The target is the excreted virulence factor EspC of Actinomycetes.

Target sequence: MSADLVITEDMLAHMAGTFDDLGESAEEVAPQLPISVDGGIATDIITDLMGTLDYAGSTFAANCHGCADNLRTLVANHQENEATVMEYLHGLKEQMS

Starting binder sequence: SEDLADIVTENYAVVDDDLDTILDILDEIEEAIDDLIASSDDEEDIADLKDIREDNSLAYRIVEDMREFLEAPYAPVIEVLSR

Here is the predicted structure of the unmutated complex.
């Protein structure tokens, strides 16, 4: 393998896809089991925990999709600026040699 | 660039923290279910609680699998970003 950039656009795109897949999986598999046994403090505790789990799962899914969007924005911006950055680095290298 | 490395690292940390939070809640649910089983005399309620506990355990394993799925593409990136 040739020596490449530390982080490539293909790696970022793959990571963005991974985040979307995780978000979609969380939305499809989020375990929300309403528990209705009999009245009692332990039943209320499980119901509250299930609601908390639903919130945490929704937050995770939203963060996953947000991360995917962030990475895709980085790819778009990087493509616009990559030639400029490489040109700048070339200039610095020539100055120093 | 530094901005790129920071964003990649922070995205991972945010989502990894969310997974930790979910695993902690699933642990609390399992404890609450076990307490109810231990205090119940009703065999039908106990059977229902055990079914819910099995679903909770499956969810826990699915979340662990999600963490592994997240880590696979990130492992080479984190290795390169580490000093």
């Amino acid at each position: 393998m040739s020596a490449d950039l530390v982080i490539t656009e293909d790696m970022l795109a793959h990571m963005a896809g991974t985040f979307d897949d995780l978000g979609e999986s969380a939305e499809e598999v989020a375990p929300q089991l309403p528990i209705s046994v009999d009245g009692g403090i332990a039943t209320d505790i499980i119901t509250d925990l299930m609601g908390t789990l639903d919130y945490a799962g929704s937050t995770f899914a939203a963060n996953c999709h947000g991360c995917a969007d962030n990475l895709r924005t980085l790819v778009a911006n990087h493509q616009e600026n990559e030639a400029t950055v490489m040109e700048y680095l070339h200039g610095l290298k020539e100055q120093m040699s | 660039s530094e901005d790129l490395a920071d964003i990649v690292t922070e995205n991972y940390a945010v989502v990894d923290d969310d997974l930790d939070t979910i695993l902690d809640i699933l642990d609390e649910i399992e404890e609450a279910i076990d307490d109810l089983i231990a205090s119940s005399d009703d065999e039908e309620d106990i059977a229902d609680l055990k079914d819910i506990r099995e679903d909770n355990s499956l969810a826990y394993r699915i979340v662990e699998d999600m963490r592994e799925f997240l880590e696979a593409p990130y492992a080479p990136v984190i290795e390169v970003l580490s000093r």

Every structure and binding outcome here is a computational prediction, not a measurement.

What happens when the binder takes A to L at position 32 and D to E at position 45? The design is predicted to bind worse, so the starting sequence remains the incumbent, the best so far. In the binder's first helix, A32 touches target I46, while D45 in the second has no steady partner. The variant cannot be placed reliably, leaving the cause open.

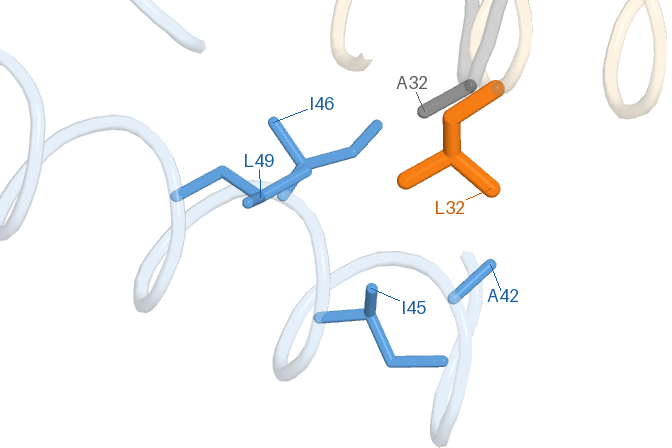
A to L at position 32 near target I45, I46 and L49, with the old side chain gray, the new one orange and target residues blue. In every panel, a dashed line is a polar contact in that particular model; a bond that most other predictions lack is treated as absent in the text.

How about N to A at position 11 with D to P at position 18? This pair underperforms in silico. Binder N11 lies against target F19 and C67, and binder D18 touches target F60 and hydrogen-bonds to N63. The new pose is uncertain, but proline cannot make that side-chain bond and may disrupt the helix.

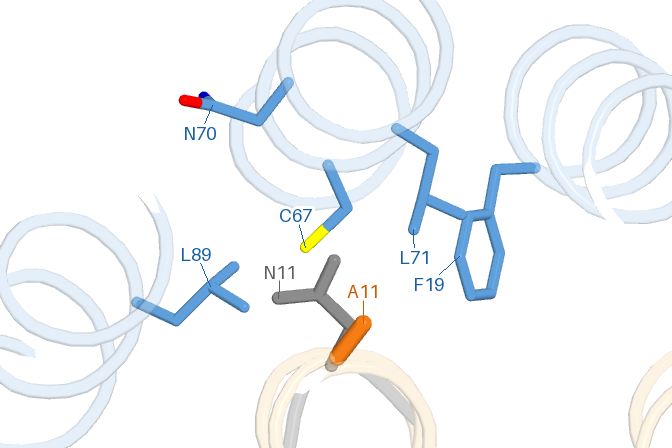
N to A at position 11, near target F19, C67 and L71.

What do L to D at position 19 and L to I at position 36 bring? They are predicted to be deleterious together. Binder L19 meets target F60, and binder L36 meets target A42 and I46. No dependable pose emerges, though burying a charge beside an aromatic ring is a plausible cost.

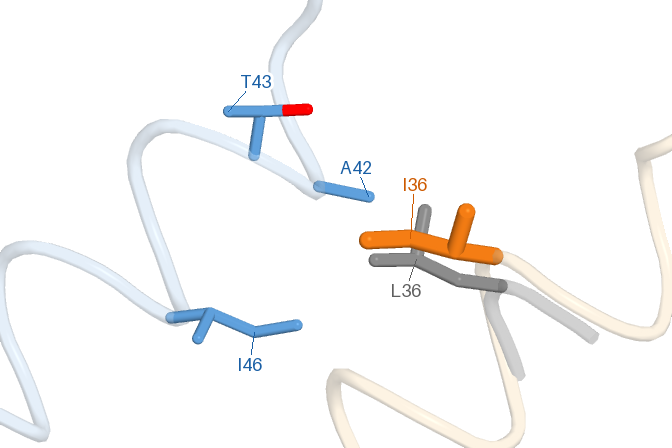
L to I at position 36, overlaid on the earlier pose beside target A42, T43 and I46.

How does I to S at position 25 fare alongside A to F at position 32? The design comes out behind in the prediction. Binder I25 rests on target T52 and L53, which a small polar serine would probably cover poorly. Phenylalanine might also fit badly against target I46, but the pose is too uncertain to tell.

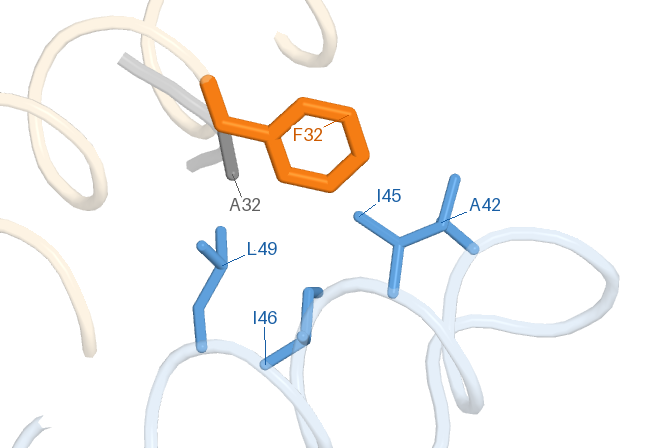
A to F at position 32, near target I45, I46 and L49.

What follows from E to R at position 28 and P to T at position 73? The pair is predicted to be neutral and is not kept. Binder position 28 touches target L49 with either charge, suggesting that its carbon stem makes the contact. In the binder's loop, proline grazes target H14, M15 and T18, whereas threonine settles on M15.

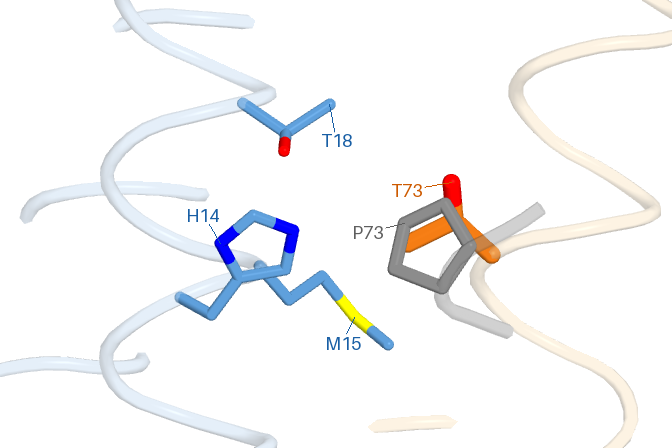
P to T at position 73, near target H14, M15 and T18.

What does L to F at position 19 do alone? It ties with the incumbent in silico and is set aside. Both side chains meet target F60, so this spot seems to accept aliphatic and aromatic shapes. Elsewhere, the binder's second helix loses contact with target S25 and V29.

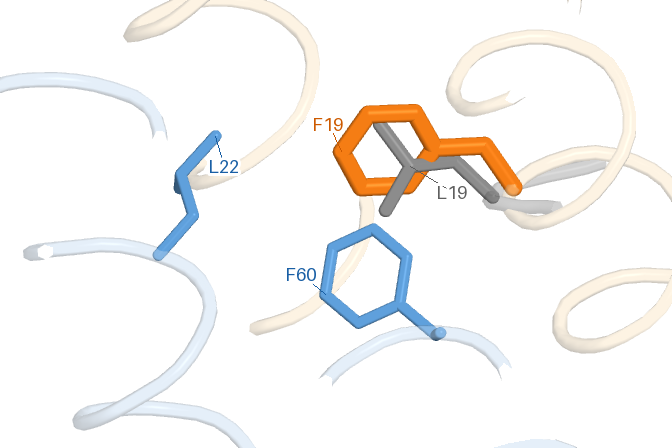
L to F at position 19, near target L22 and F60.

And D to I at position 20? The substitution is predicted to be neutral, and the incumbent stays. Neither side chain steadily reaches the target. Binder V77 and V80 pick up target L5 while binder I7 loses target L74, with no apparent net effect.

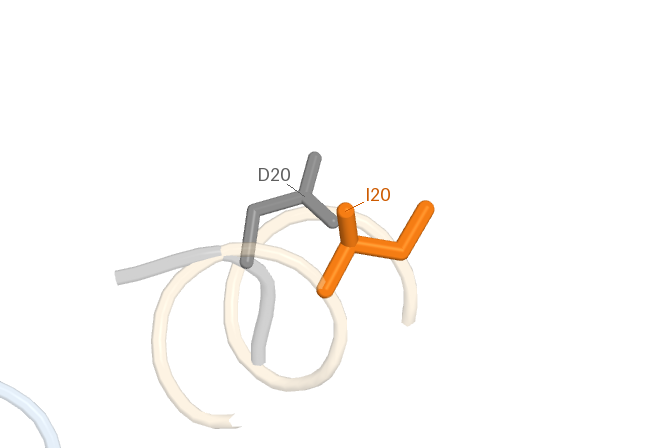
D to I at position 20, with no target residue close enough to draw.

Where do D to W at position 18 and L to N at position 81 lead? The design is predicted to bind far worse. Tryptophan replaces the carboxylate that bonds to target N63, and asparagine replaces a third-helix leucine lying on target I7. Either could contribute, and there is no trustworthy pose to consult.

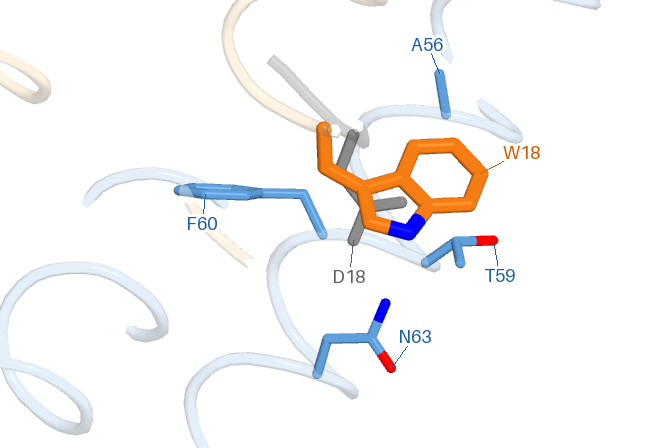
D to W at position 18, near target T59, F60 and N63.

What of D to S at position 18 with L to V at position 70? This design is inferior by the score, and its placement is unclear. Serine may be too short to reach target N63, and valine may lose leucine's hold on target F19 and L22. Replacing binder D18 repeatedly accompanies a setback, though always alongside another substitution.

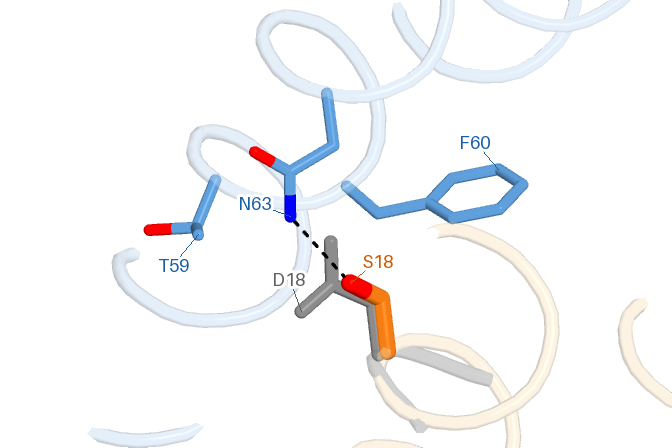
D to S at position 18, near target T59, F60 and N63.

How do A to M at position 32 and V to E at position 77 compare with the incumbent? They come out level in the prediction and are dropped. Methionine extends alanine's contact with target I46 to I45 and L49, while glutamate gives up valine's contact with target I7 and only brushes M11. A gain and a loss may cancel, and position 32 evidently has room for a flexible side chain.

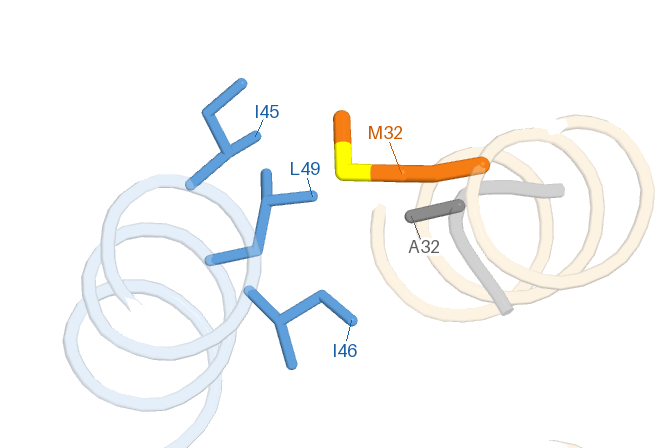
A to M at position 32, near target I45, I46 and L49.

What comes of V to I at position 8 and L to F at position 81? Predicted binding is about the same, so neither is adopted. Binder position 8 shifts from target M15 to target I7, which position 81 no longer touches. The isoleucine may cover what the phenylalanine leaves bare.

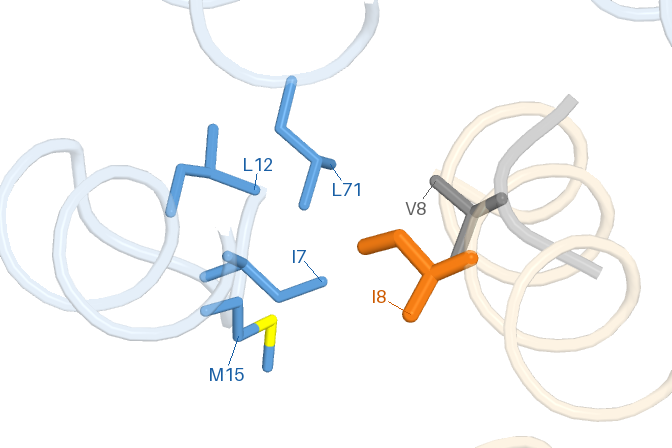
V to I at position 8, near target I7, L12 and M15.

What if the binder takes I to Y at position 25 and F to K at position 69? The design is equivalent by the score, and the incumbent holds. Tyrosine keeps target T52 and trades L53 for A56. Lysine keeps target L22 but lets go of T18 and D21, suggesting that a ring at position 69 is dispensable here.

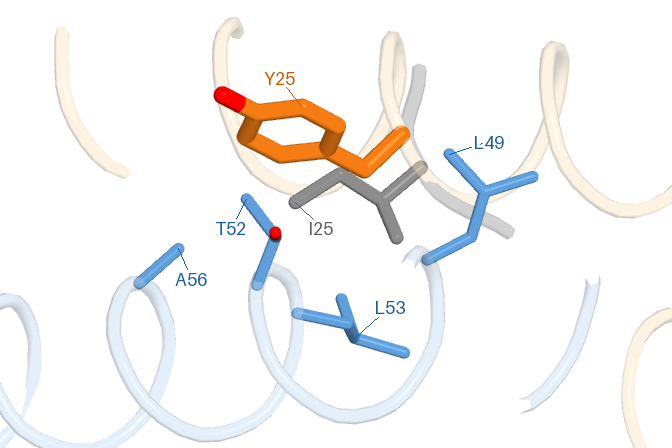
I to Y at position 25, near target T52, L53 and A56.

How about M to I at position 66 with F to M at position 69? The pair underperforms in silico. Binder M66 spans target L22, S25, A26 and F60, and binder F69 shares L22. Since position 69 tolerates lysine, the shorter, branched isoleucine is the likelier cause, but no reliable pose confirms it.

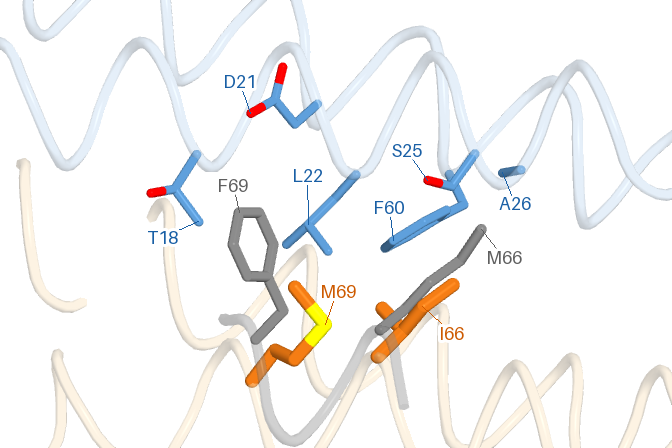
M to I at position 66 and F to M at position 69, near target T18, L22, A26 and F60.

What is the effect of L to M at position 19 and V to Q at position 80? They are predicted to be neutral and are not retained. Methionine preserves the hydrophobic contact with target F60. Glutamine reaches target L5 where valine has no steady partner, while binder I7 loses target L74.

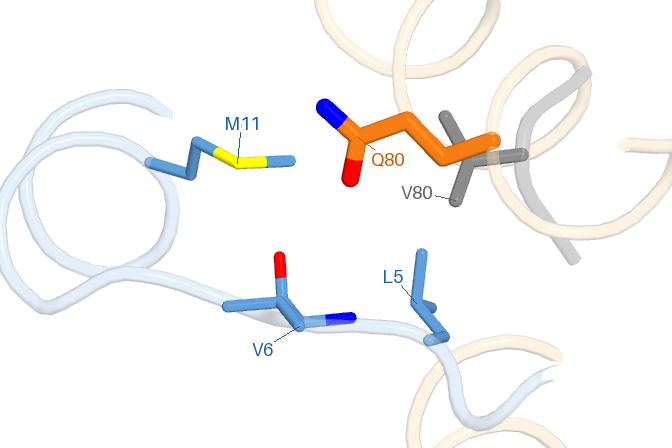
V to Q at position 80 near target L5, V6 and M11, with the old binder overlaid on the new pose.

How do N to T at position 11 and V to R at position 80 fare? The design is predicted to bind better and becomes the incumbent. Threonine keeps asparagine's contacts with target F19 and C67, and its methyl group may suit that nonpolar patch. Arginine reaches target L5, and binder V8 gains target I7. Neither substitution can be credited alone.

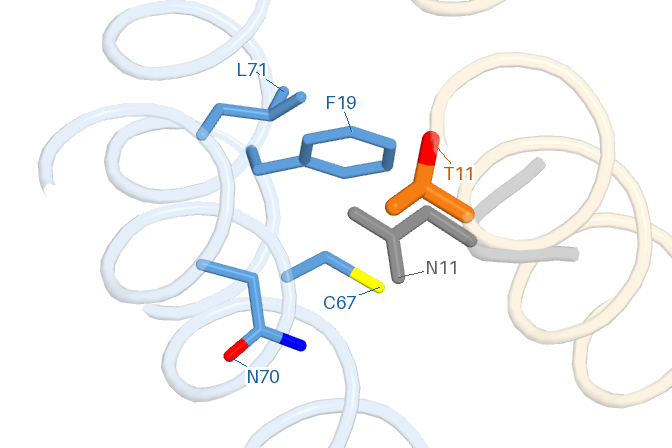
N to T at position 11, near target F19, C67 and L71.

On this background, what does D to E at position 48 do? It comes out ahead in the prediction and is carried forward. In the binder's second helix, aspartate lies against target loop residue I41, whereas the longer glutamate only skims target S36 and V37. These contacts do not explain the gain.

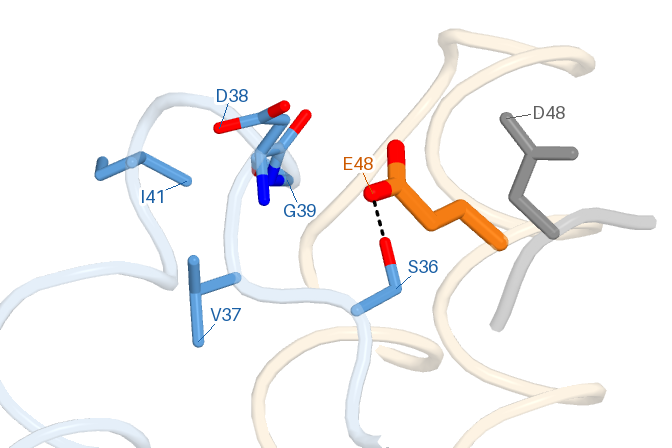
D to E at position 48, near target S36, V37 and I41.

What about I to V at position 7 with V to L at position 77? The design outperforms the incumbent in silico and replaces it. Binder V7 keeps target L74 and adds E82 and M86, while binder L77 keeps target L5 and adds M11. Binder Y74 leaves target F19 and hydrogen-bonds to T18 and the backbone of H14 and M15. Together, the size changes may let the binder seat more snugly.

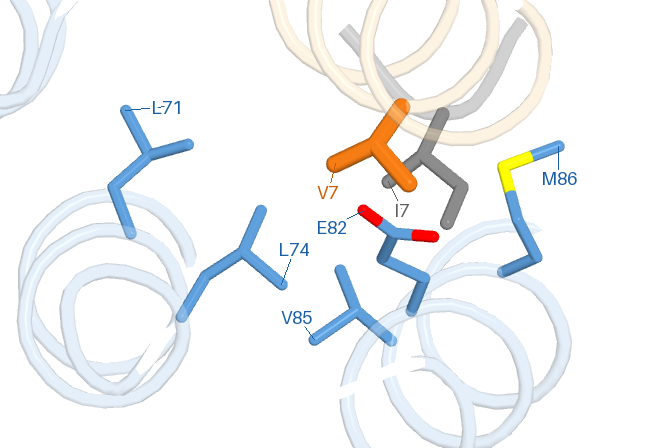
I to V at position 7, near target L74, E82 and M86.

Where do V to L at position 14 and E to L at position 28 leave the design? It is inferior by the score and is discarded. Binder V14 nestles among target N63, L89, L92 and K93, but leucine retains only N63. Position 28 still meets target L49, so a poor fit at position 14 seems the likelier cause.

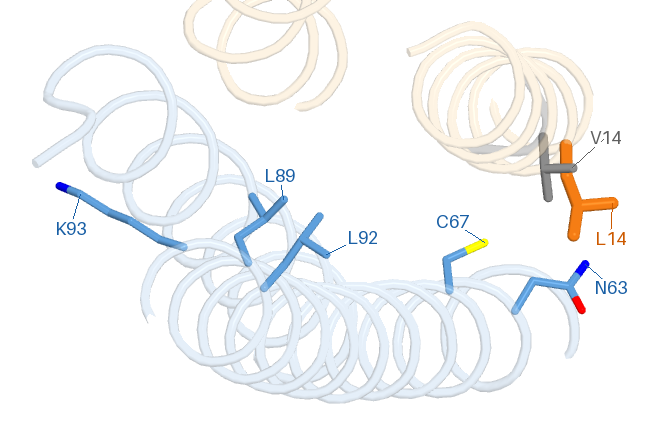
V to L at position 14, near target N63, L89, L92 and K93.

What happens with D to K at position 55? It is predicted to be deleterious, so aspartate stays. Both side chains touch target P34, while far away binder L4 and V8 lose target I7, and V8 also loses target M15. The charge reversal may matter, but the local contacts do not show how.

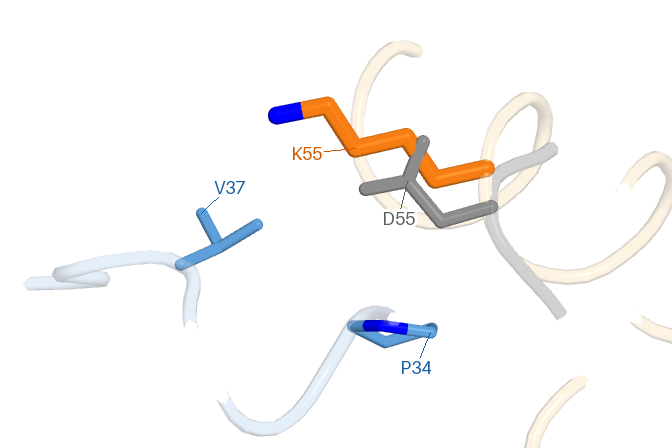
D to K at position 55, near target P34 and V37.

The best design overall combines I to V at position 7, N to T at position 11, D to E at position 48, V to L at position 77 and V to R at position 80. It is predicted to bind far better than the start, with a confidently modelled interface.

Final binder sequence: SEDLADVVTETYAVVDDDLDTILDILDEIEEAIDDLIASSDDEEDIAELKDIREDNSLAYRIVEDMREFLEAPYAPLIERLSR

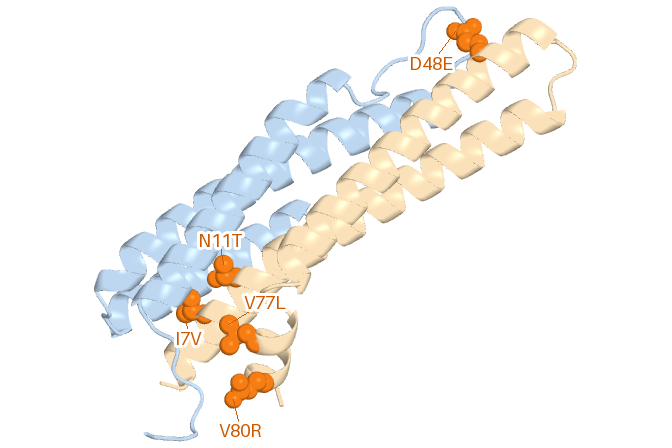
The final complex, with the target pale blue, the binder pale orange and side chains that differ from the start as orange spheres.

The predictions favor a long hydrophobic face on the binder's first helix. Compact V7, T11 and V14 suit target L74 and M86, F19 and C67, and L89 and L92, respectively. Binder V15, L19 and I22 surround target F60, with phenylalanine or methionine tolerated at position 19, and binder D18 supplies a hydrogen bond to target N63. Binder I25, I29, A32 and L36 cover the target's stretch from I46 to L53.

Beyond that helix, the models favor nonpolar binder M66 and L70 against target L22, a hydrogen-bonding tyrosine at position 74, and the longer side chains of binder L77 and R80 against target L5. They prefer glutamate at position 48, which meets target I41 in the final complex.

The predictions argue against lysine at position 55. Less directly, because these substitutions come in pairs, they discourage replacing binder D18, putting aspartate at position 19, enlarging position 14, shrinking position 25 or using isoleucine at position 66.